Target, a homeodomain phBC6A51-type domain-containing protein from a Poribacteria bacterium: MRRLNTKNILTACEMSFAGKTDTEIATTLETSVSNVSRWRKNPIWIEFEQELITAHKESLLEAHRLATLED

Starting binder, a nanobody (VHH): QVQLQESGGGLVQAGGSLRLSCAASGSNIYIYSVGWYRQAPGKEREFVAGITYLDNTKYADSVKGRFTISRDNAKNTVYLQMNSLKPEDTAVYYCAVYRPTGGGGVDFNPRTASYWGQGTQVTVSS

This is the structural model for those sequences.
Amino acid sequence: MRRLNTKNILTACEMSFAGKTDTEIATTLETSVSNVSRWRKNPIWIEFEQELITAHKESLLEAHRLATLED
Amino acid sequence: QVQLQESGGGLVQAGGSLRLSCAASGSNIYIYSVGWYRQAPGKEREFVAGITYLDNTKYADSVKGRFTISRDNAKNTVYLQMNSLKPEDTAVYYCAVYRPTGGGGVDFNPRTASYWGQGTQVTVSS
């Protein structure tokens, strides 16, 4: 239903962010490559990807901050 | 940017029940993992219950079997159903959200929460 589709879209977005191809995503989630391509345009994917990007930027900034403390 | 508002707190006798709500605005709650925390006077804030964006749940040992966390994405709200309340459950209850970390788990560490609500007081009288 709507909730199940949401979980699949969130999982697919995470896999894509981690470098998985649409083919790998489709195989893992037992769906079609065209369906994964359609999910990329879904507002849920777009919003979740922005949050992943924000969290990744924060992690990189924290790692840089820690690397400079020894000076 | 998400804003969180807790509600549903109050005064209740021991053995009673309350349901807390954490209503989100500015963003969709279903892209976040959500934790409930509590802080009693003179104590550190402690984890109570959490639900991930994939609906996996965790509970502190002190509340297992008594409290249930749930999510209603249509209402953009996370709930904490608290049953069999005890005086030691008296605290200010906070909800917090966690950004997804790209396949990492959620440890529900209050130091890494992204956004916090303002809190709701729960008082359990004997």

The site lies on the target's helices and mixes hydrophobic residues (L10, I44, F48, L52, A55) with glutamates (E14, E47, E51, E58), along with T6, K7, T11, P43 and T54. All substitutions are in the binder, which is numbered sequentially rather than by an antibody scheme. The structures and the changes in binding are computed predictions, unconfirmed by measurement.

## Mutant 1

In CDR2, L54 rests against the target's K7. What does L54R do?

Result: The modelled interaction is about as strong as before, so the starting design remains the running best. R54 forms a salt bridge with target E14, but small packing losses at binder I31, Y53 and D55 may cancel the benefit.

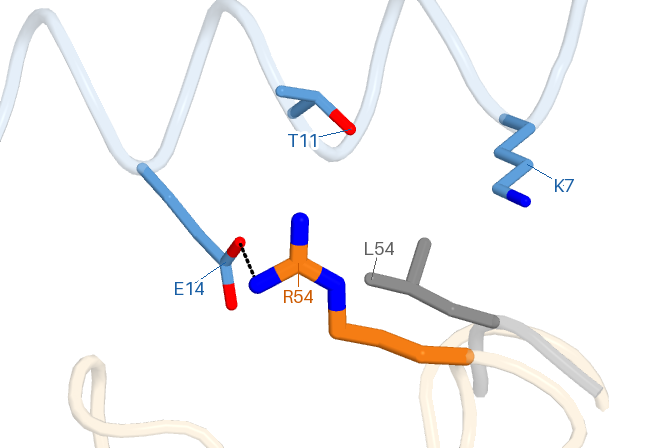
L54R beside target K7, T11 and E14, with the old side chain gray, the new one orange and target residues blue. These views use one predicted model apiece and draw its polar contacts as dashes; a bond that most other predictions lack is treated as absent in the text.

## Mutant 2

In CDR1, S27 hydrogen-bonds to target E47, while Y32 both hydrogen-bonds to and lies against target E51. How do S27T and Y32F fare together?

Result: Predicted affinity hardly moves, and neither is kept. T27 only grazes E47, and F32 retains the packing on E51. The two lost hydrogen bonds apparently contribute little here.

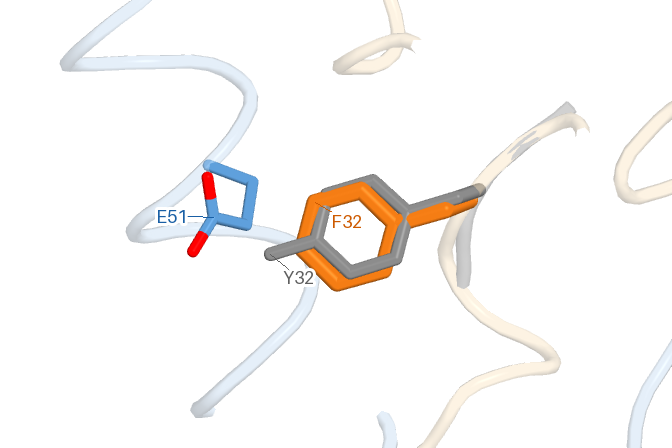
Y32F next to target E51.

## Mutant 3

CDR3's G102 brushes target E14 and L52, and G103 brushes E14. What follows from G102F with G103A?

Result: No real change in affinity is expected, and the running best stands. F102 reaches target F17, while A103 finds no consistent partner. An added hydrophobic contact need not bring a gain.

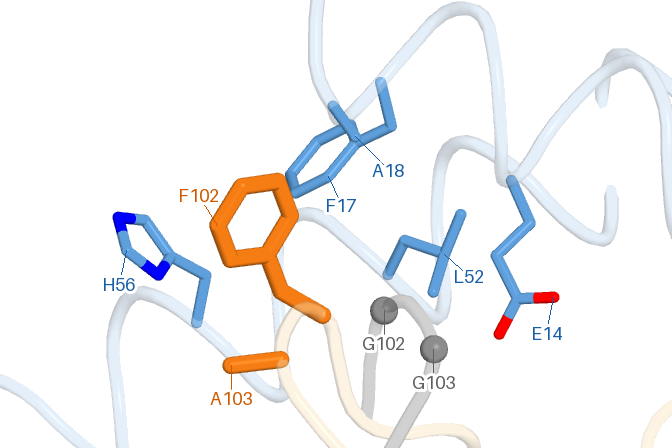
G102F and G103A near target E14, F17 and L52.

## Mutant 4

CDR2's Y53 sits against target L10, E14 and F48 and hydrogen-bonds to E14; L54 touches target K7. What happens with Y53W plus L54R?

Result: The modelled interaction gets stronger, and this becomes the running best. W53 covers L10, E14, F48 and now T11. R54 makes a salt bridge with E14 and a backbone hydrogen bond with K7, though binder D55 stops packing on K7. Since L54R alone was neutral, tryptophan makes the difference in this pairing, probably by covering more of the hydrophobic patch.

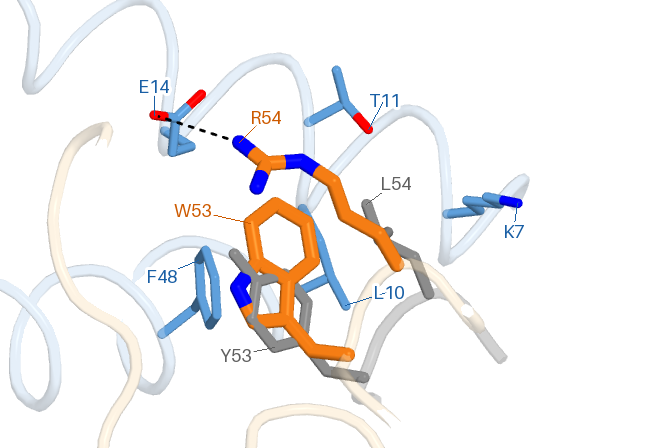
Y53W and L54R with target K7, L10, T11, E14 and F48.

## Mutant 5

In CDR3, R99 lies along target E51, T54 and A55, forming a salt bridge with E51. What is the effect of R99Y?

Result: It is expected to reduce affinity sharply and is dropped. No reliable bound structure emerges, but a likely cause is the loss of positive charge beside an acidic surface.

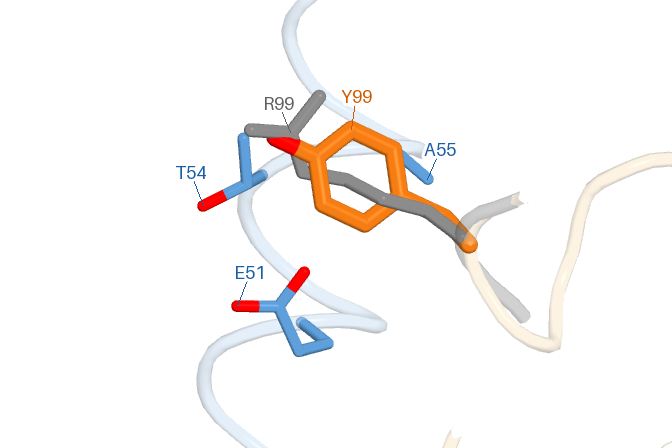
R99Y laid onto the earlier design's pose, by target E51, T54 and A55.

## Mutant 6

CDR1's Y30 contacts target T6 and I44, and W53 covers target L10, T11, E14 and F48. How does Y30F with W53R compare?

Result: The modelled interaction gets weaker, so both are discarded. The binder's placement is uncertain. Arginine may suit L10 and F48 poorly, although the two substitutions cannot be separated here.

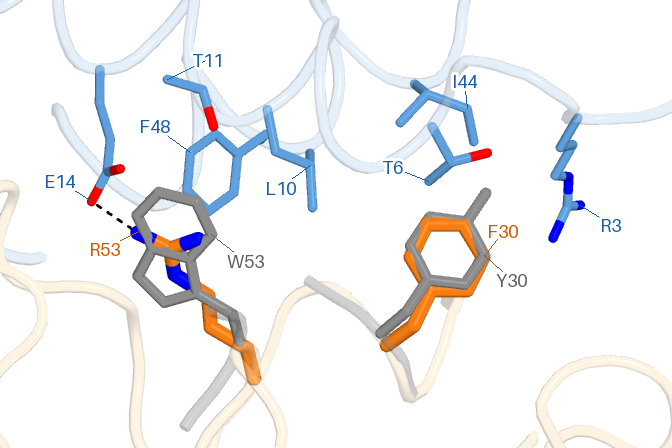
W53R and Y30F among target T6, L10, E14, I44 and F48.

## Mutant 7

N28, in CDR1, hydrogen-bonds to target E47. What does N28Y do to the running best?

Result: Predicted affinity falls steeply, and the mutant is set aside. With no dependable pose, the cause is unclear; the ring may be hard to accommodate in this version of the loop.

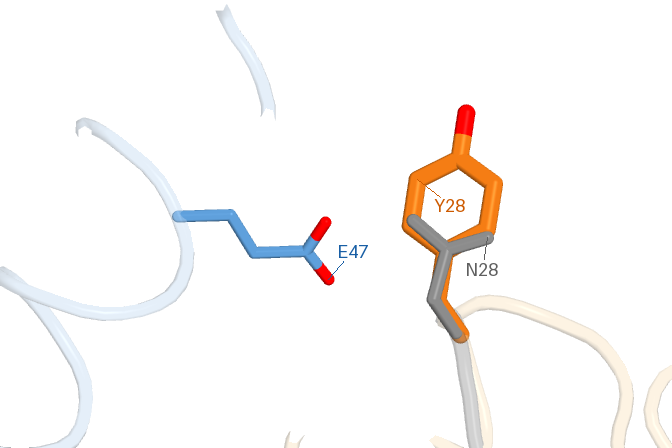
N28Y laid onto the earlier design's pose, beside target E47.

## Mutant 8

S27 also hydrogen-bonds to target E47. What about S27Y?

Result: This substitution is expected to reduce affinity and is not kept. Its contacts cannot be assigned with confidence. Threonine was tolerated in mutant 2 without the hydrogen bond, so tyrosine's bulk is the likelier problem.

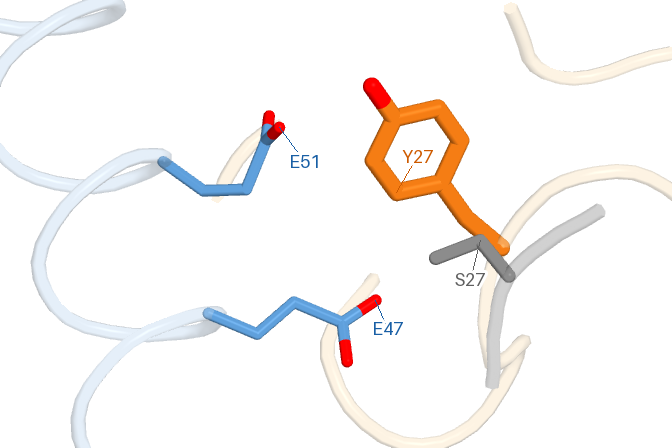
S27Y near target E47 and E51.

## Mutant 9

W53 spans target L10, T11, E14 and F48, and R99 pairs with target E51 while touching T54 and A55. What comes of W53Y with R99K?

Result: The modelled interaction gets much weaker, with no convincing pose, and the running best is unchanged. Reverting position 53 presumably gives up the earlier gain. The size of the drop also casts suspicion on lysine, which keeps the charge but lacks arginine's reach and broad hydrogen-bonding head.

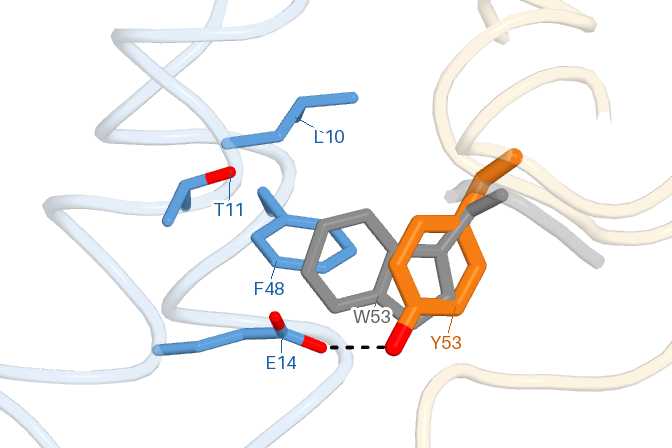
W53Y with target L10, T11, E14 and F48.

## Mutant 10

Y30 leans on target T6 and I44, and Y32 on target E51. What happens when Y30F and Y32F remove both hydroxyls?

Result: The pair is expected to enhance affinity and joins W53 and R54 in the running best. Both rings keep the same partners, so the contacts do not explain the gain. Neither hydroxyl was hydrogen-bonding to the target in the preceding design, and the rings may be easier to bury without them. Neither substitution was tried alone.

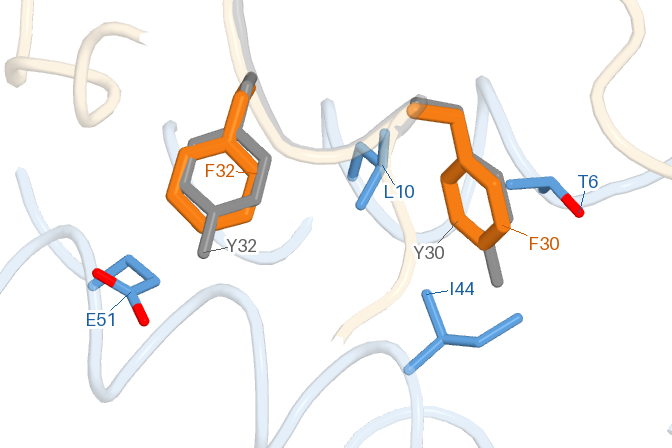
Y30F and Y32F with target T6, L10, I44 and E51.

## Mutant 11

N28 now touches target E47 and hydrogen-bonds to it through both side chain and backbone. CDR3's P100 nestles against target F48, E51 and L52. How do N28G and P100A fare?

Result: A large loss of affinity is predicted, and both are rejected. The complex has no well-defined pose. Each substitution removes contact surface and may loosen its loop, so either could be responsible.

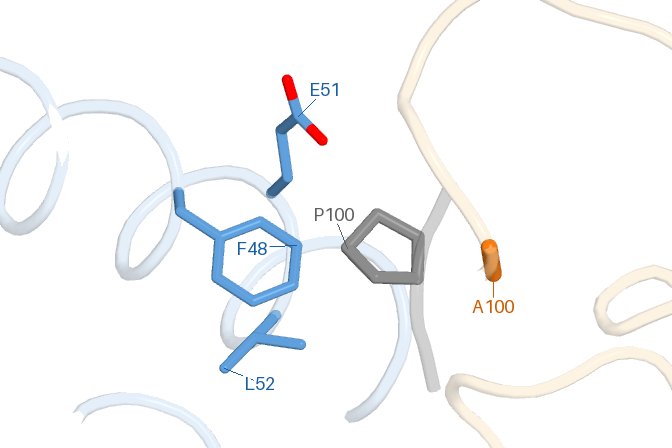
P100A facing target F48, E51 and L52.

## Mutant 12

P100 contacts target F48, E51 and L52, and G103 makes a backbone hydrogen bond with target E14. What is the outcome of P100K with G103Y?

Result: The modelled interaction gets far weaker, and neither is carried forward. No trustworthy pose is available. Lysine may put charge against hydrophobic residues, or tyrosine may disturb a backbone shape that glycine allows.

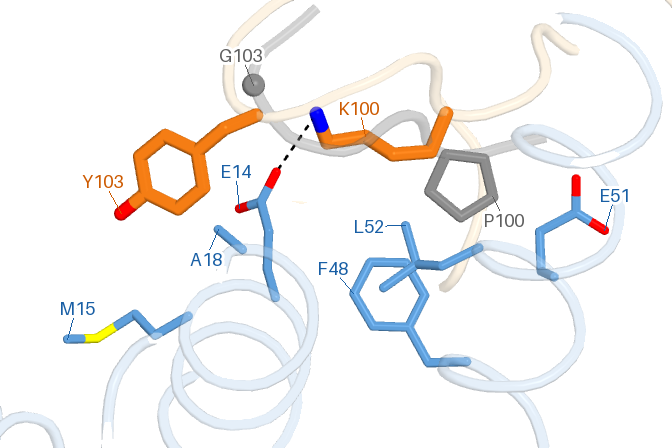
P100K and G103Y near target E14, F48, E51 and L52.

## Mutant 13

CDR2's D55 rests on target K7 and forms a salt bridge with it. R99 bridges to target E51 and E58 and touches T54 and A55. What do D55W and R99S do?

Result: They are expected to reduce affinity greatly and are discarded. The binding arrangement is unresolved, but neither new residue can form a salt bridge. The outcome fits the other replacements of R99, leaving the share due to D55W unknown.

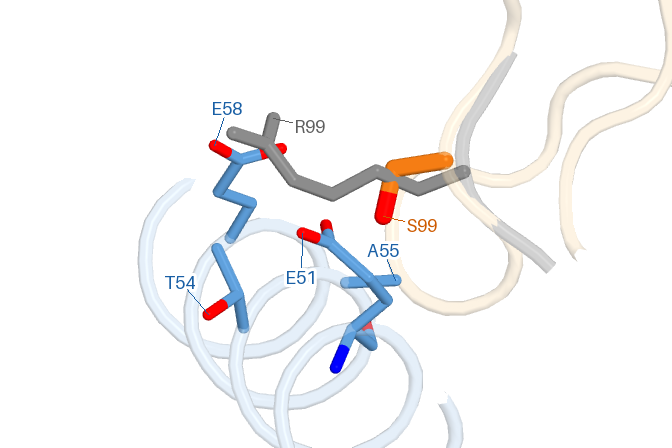
R99S laid onto the earlier design's pose, with target E51, T54, A55 and E58.

## Mutant 14

CDR1's I31 sits against target E47 and F48. How does I31M compare?

Result: The modelled interaction gets weaker, so isoleucine stays. M31 keeps both partners and adds target I44, and binder F30 gains target L10, but binder N28 loses its backbone hydrogen bond to E47. The flexible, unbranched methionine may hold the loop less well.

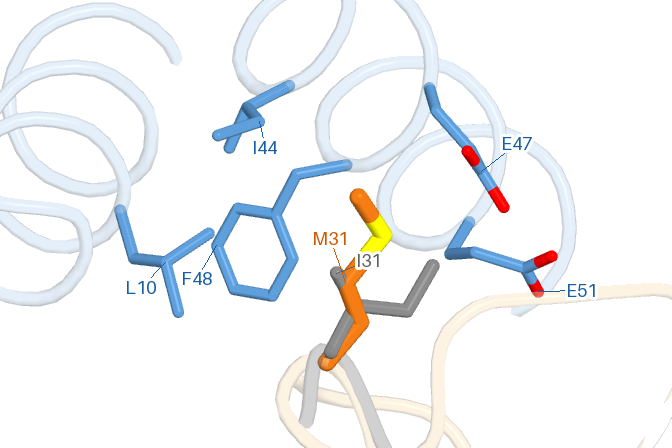
I31M among target L10, I44, E47, F48 and E51.

## Mutant 15

N28 lies against target E47, making side-chain and backbone hydrogen bonds. What does N28Y do now that the binder carries F30 and F32?

Result: Here it is expected to enhance affinity, and it enters the running best. Y28 gives up the hydrogen bonds and packs against target I44 and E47. Only positions 30 and 32 differ from mutant 7, so the phenylalanines may let the loop seat the ring, though the contacts do not show how.

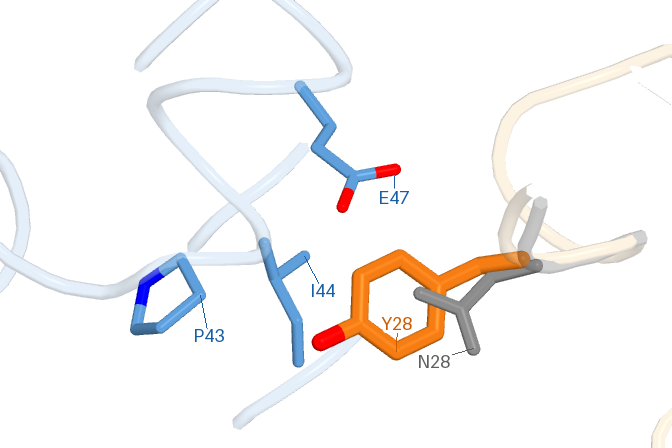
N28Y beside target P43, I44 and E47.

## Mutant 16

F32 rests on target E51, and P100 on target F48, E51 and L52. What results from F32Y with P100L?

Result: The modelled interaction gets much weaker, and the running best holds. Y32 adds a hydrogen bond to E51 and L100 keeps proline's partners, but binder R99 loses target T54, A55 and the salt bridge to E58. Proline may position the neighbouring arginine, although F32Y could also contribute.

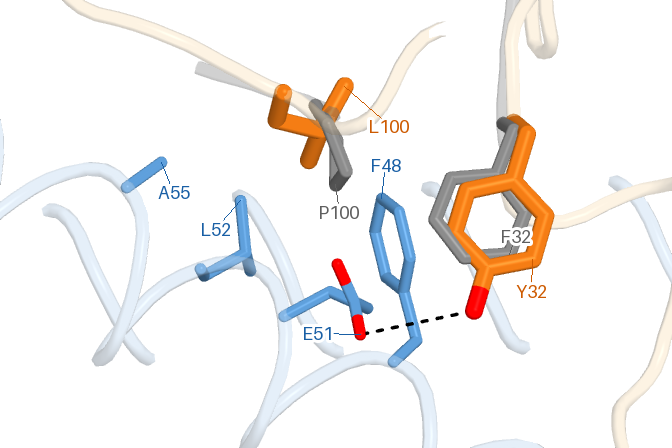
P100L and F32Y with target F48, E51, L52 and A55.

## The final design

The overall best is mutant 15, carrying N28Y, Y30F, Y32F, Y53W and L54R: QVQLQESGGGLVQAGGSLRLSCAASGSYIFIFSVGWYRQAPGKEREFVAGITWRDNTKYADSVKGRFTISRDNAKNTVYLQMNSLKPEDTAVYYCAVYRPTGGGGVDFNPRTASYWGQGTQVTVSS

It is predicted to bind far more strongly than the starting design, with moderate confidence in the modelled interface.

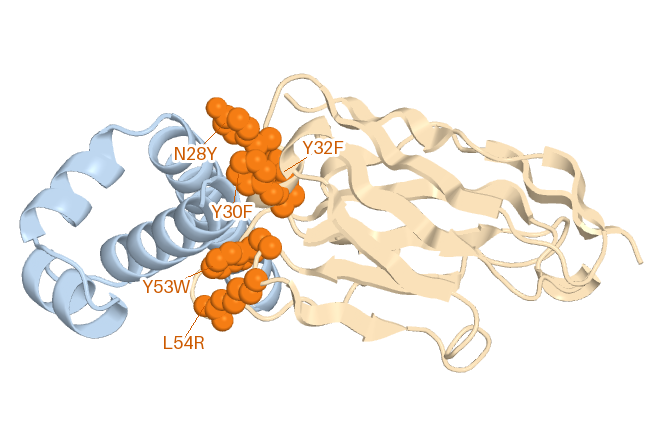
The final complex, with the target pale blue, the binder pale orange and side chains that differ from the start as orange spheres.

## What this target wants

The predictions favor a hydrophobic core flanked by complementary charges. Binder W53 covers target L10 and F48, branched I31 meets E47 and F48, and P100 fits against F48, E51 and L52. In CDR1, they favor F30 on target T6 and I44 together with F32 on E51. Y28, against I44 and E47, is favored only with that pair in place.

For charge, they favor arginine at binder position 99, reaching target E51 and E58. Binder R54 pairs with target E14 and D55 with K7, though R54 is neutral alone and D55 was never changed by itself.

The predictions argue against tyrosine at binder position 27, methionine at 31 and replacing R99. Every mutant that replaces P100 or W53 also scores as a predicted loss, though always alongside another substitution. Extra contacts alone do not ensure a gain, and a substitution's effect can reverse when its neighbours change.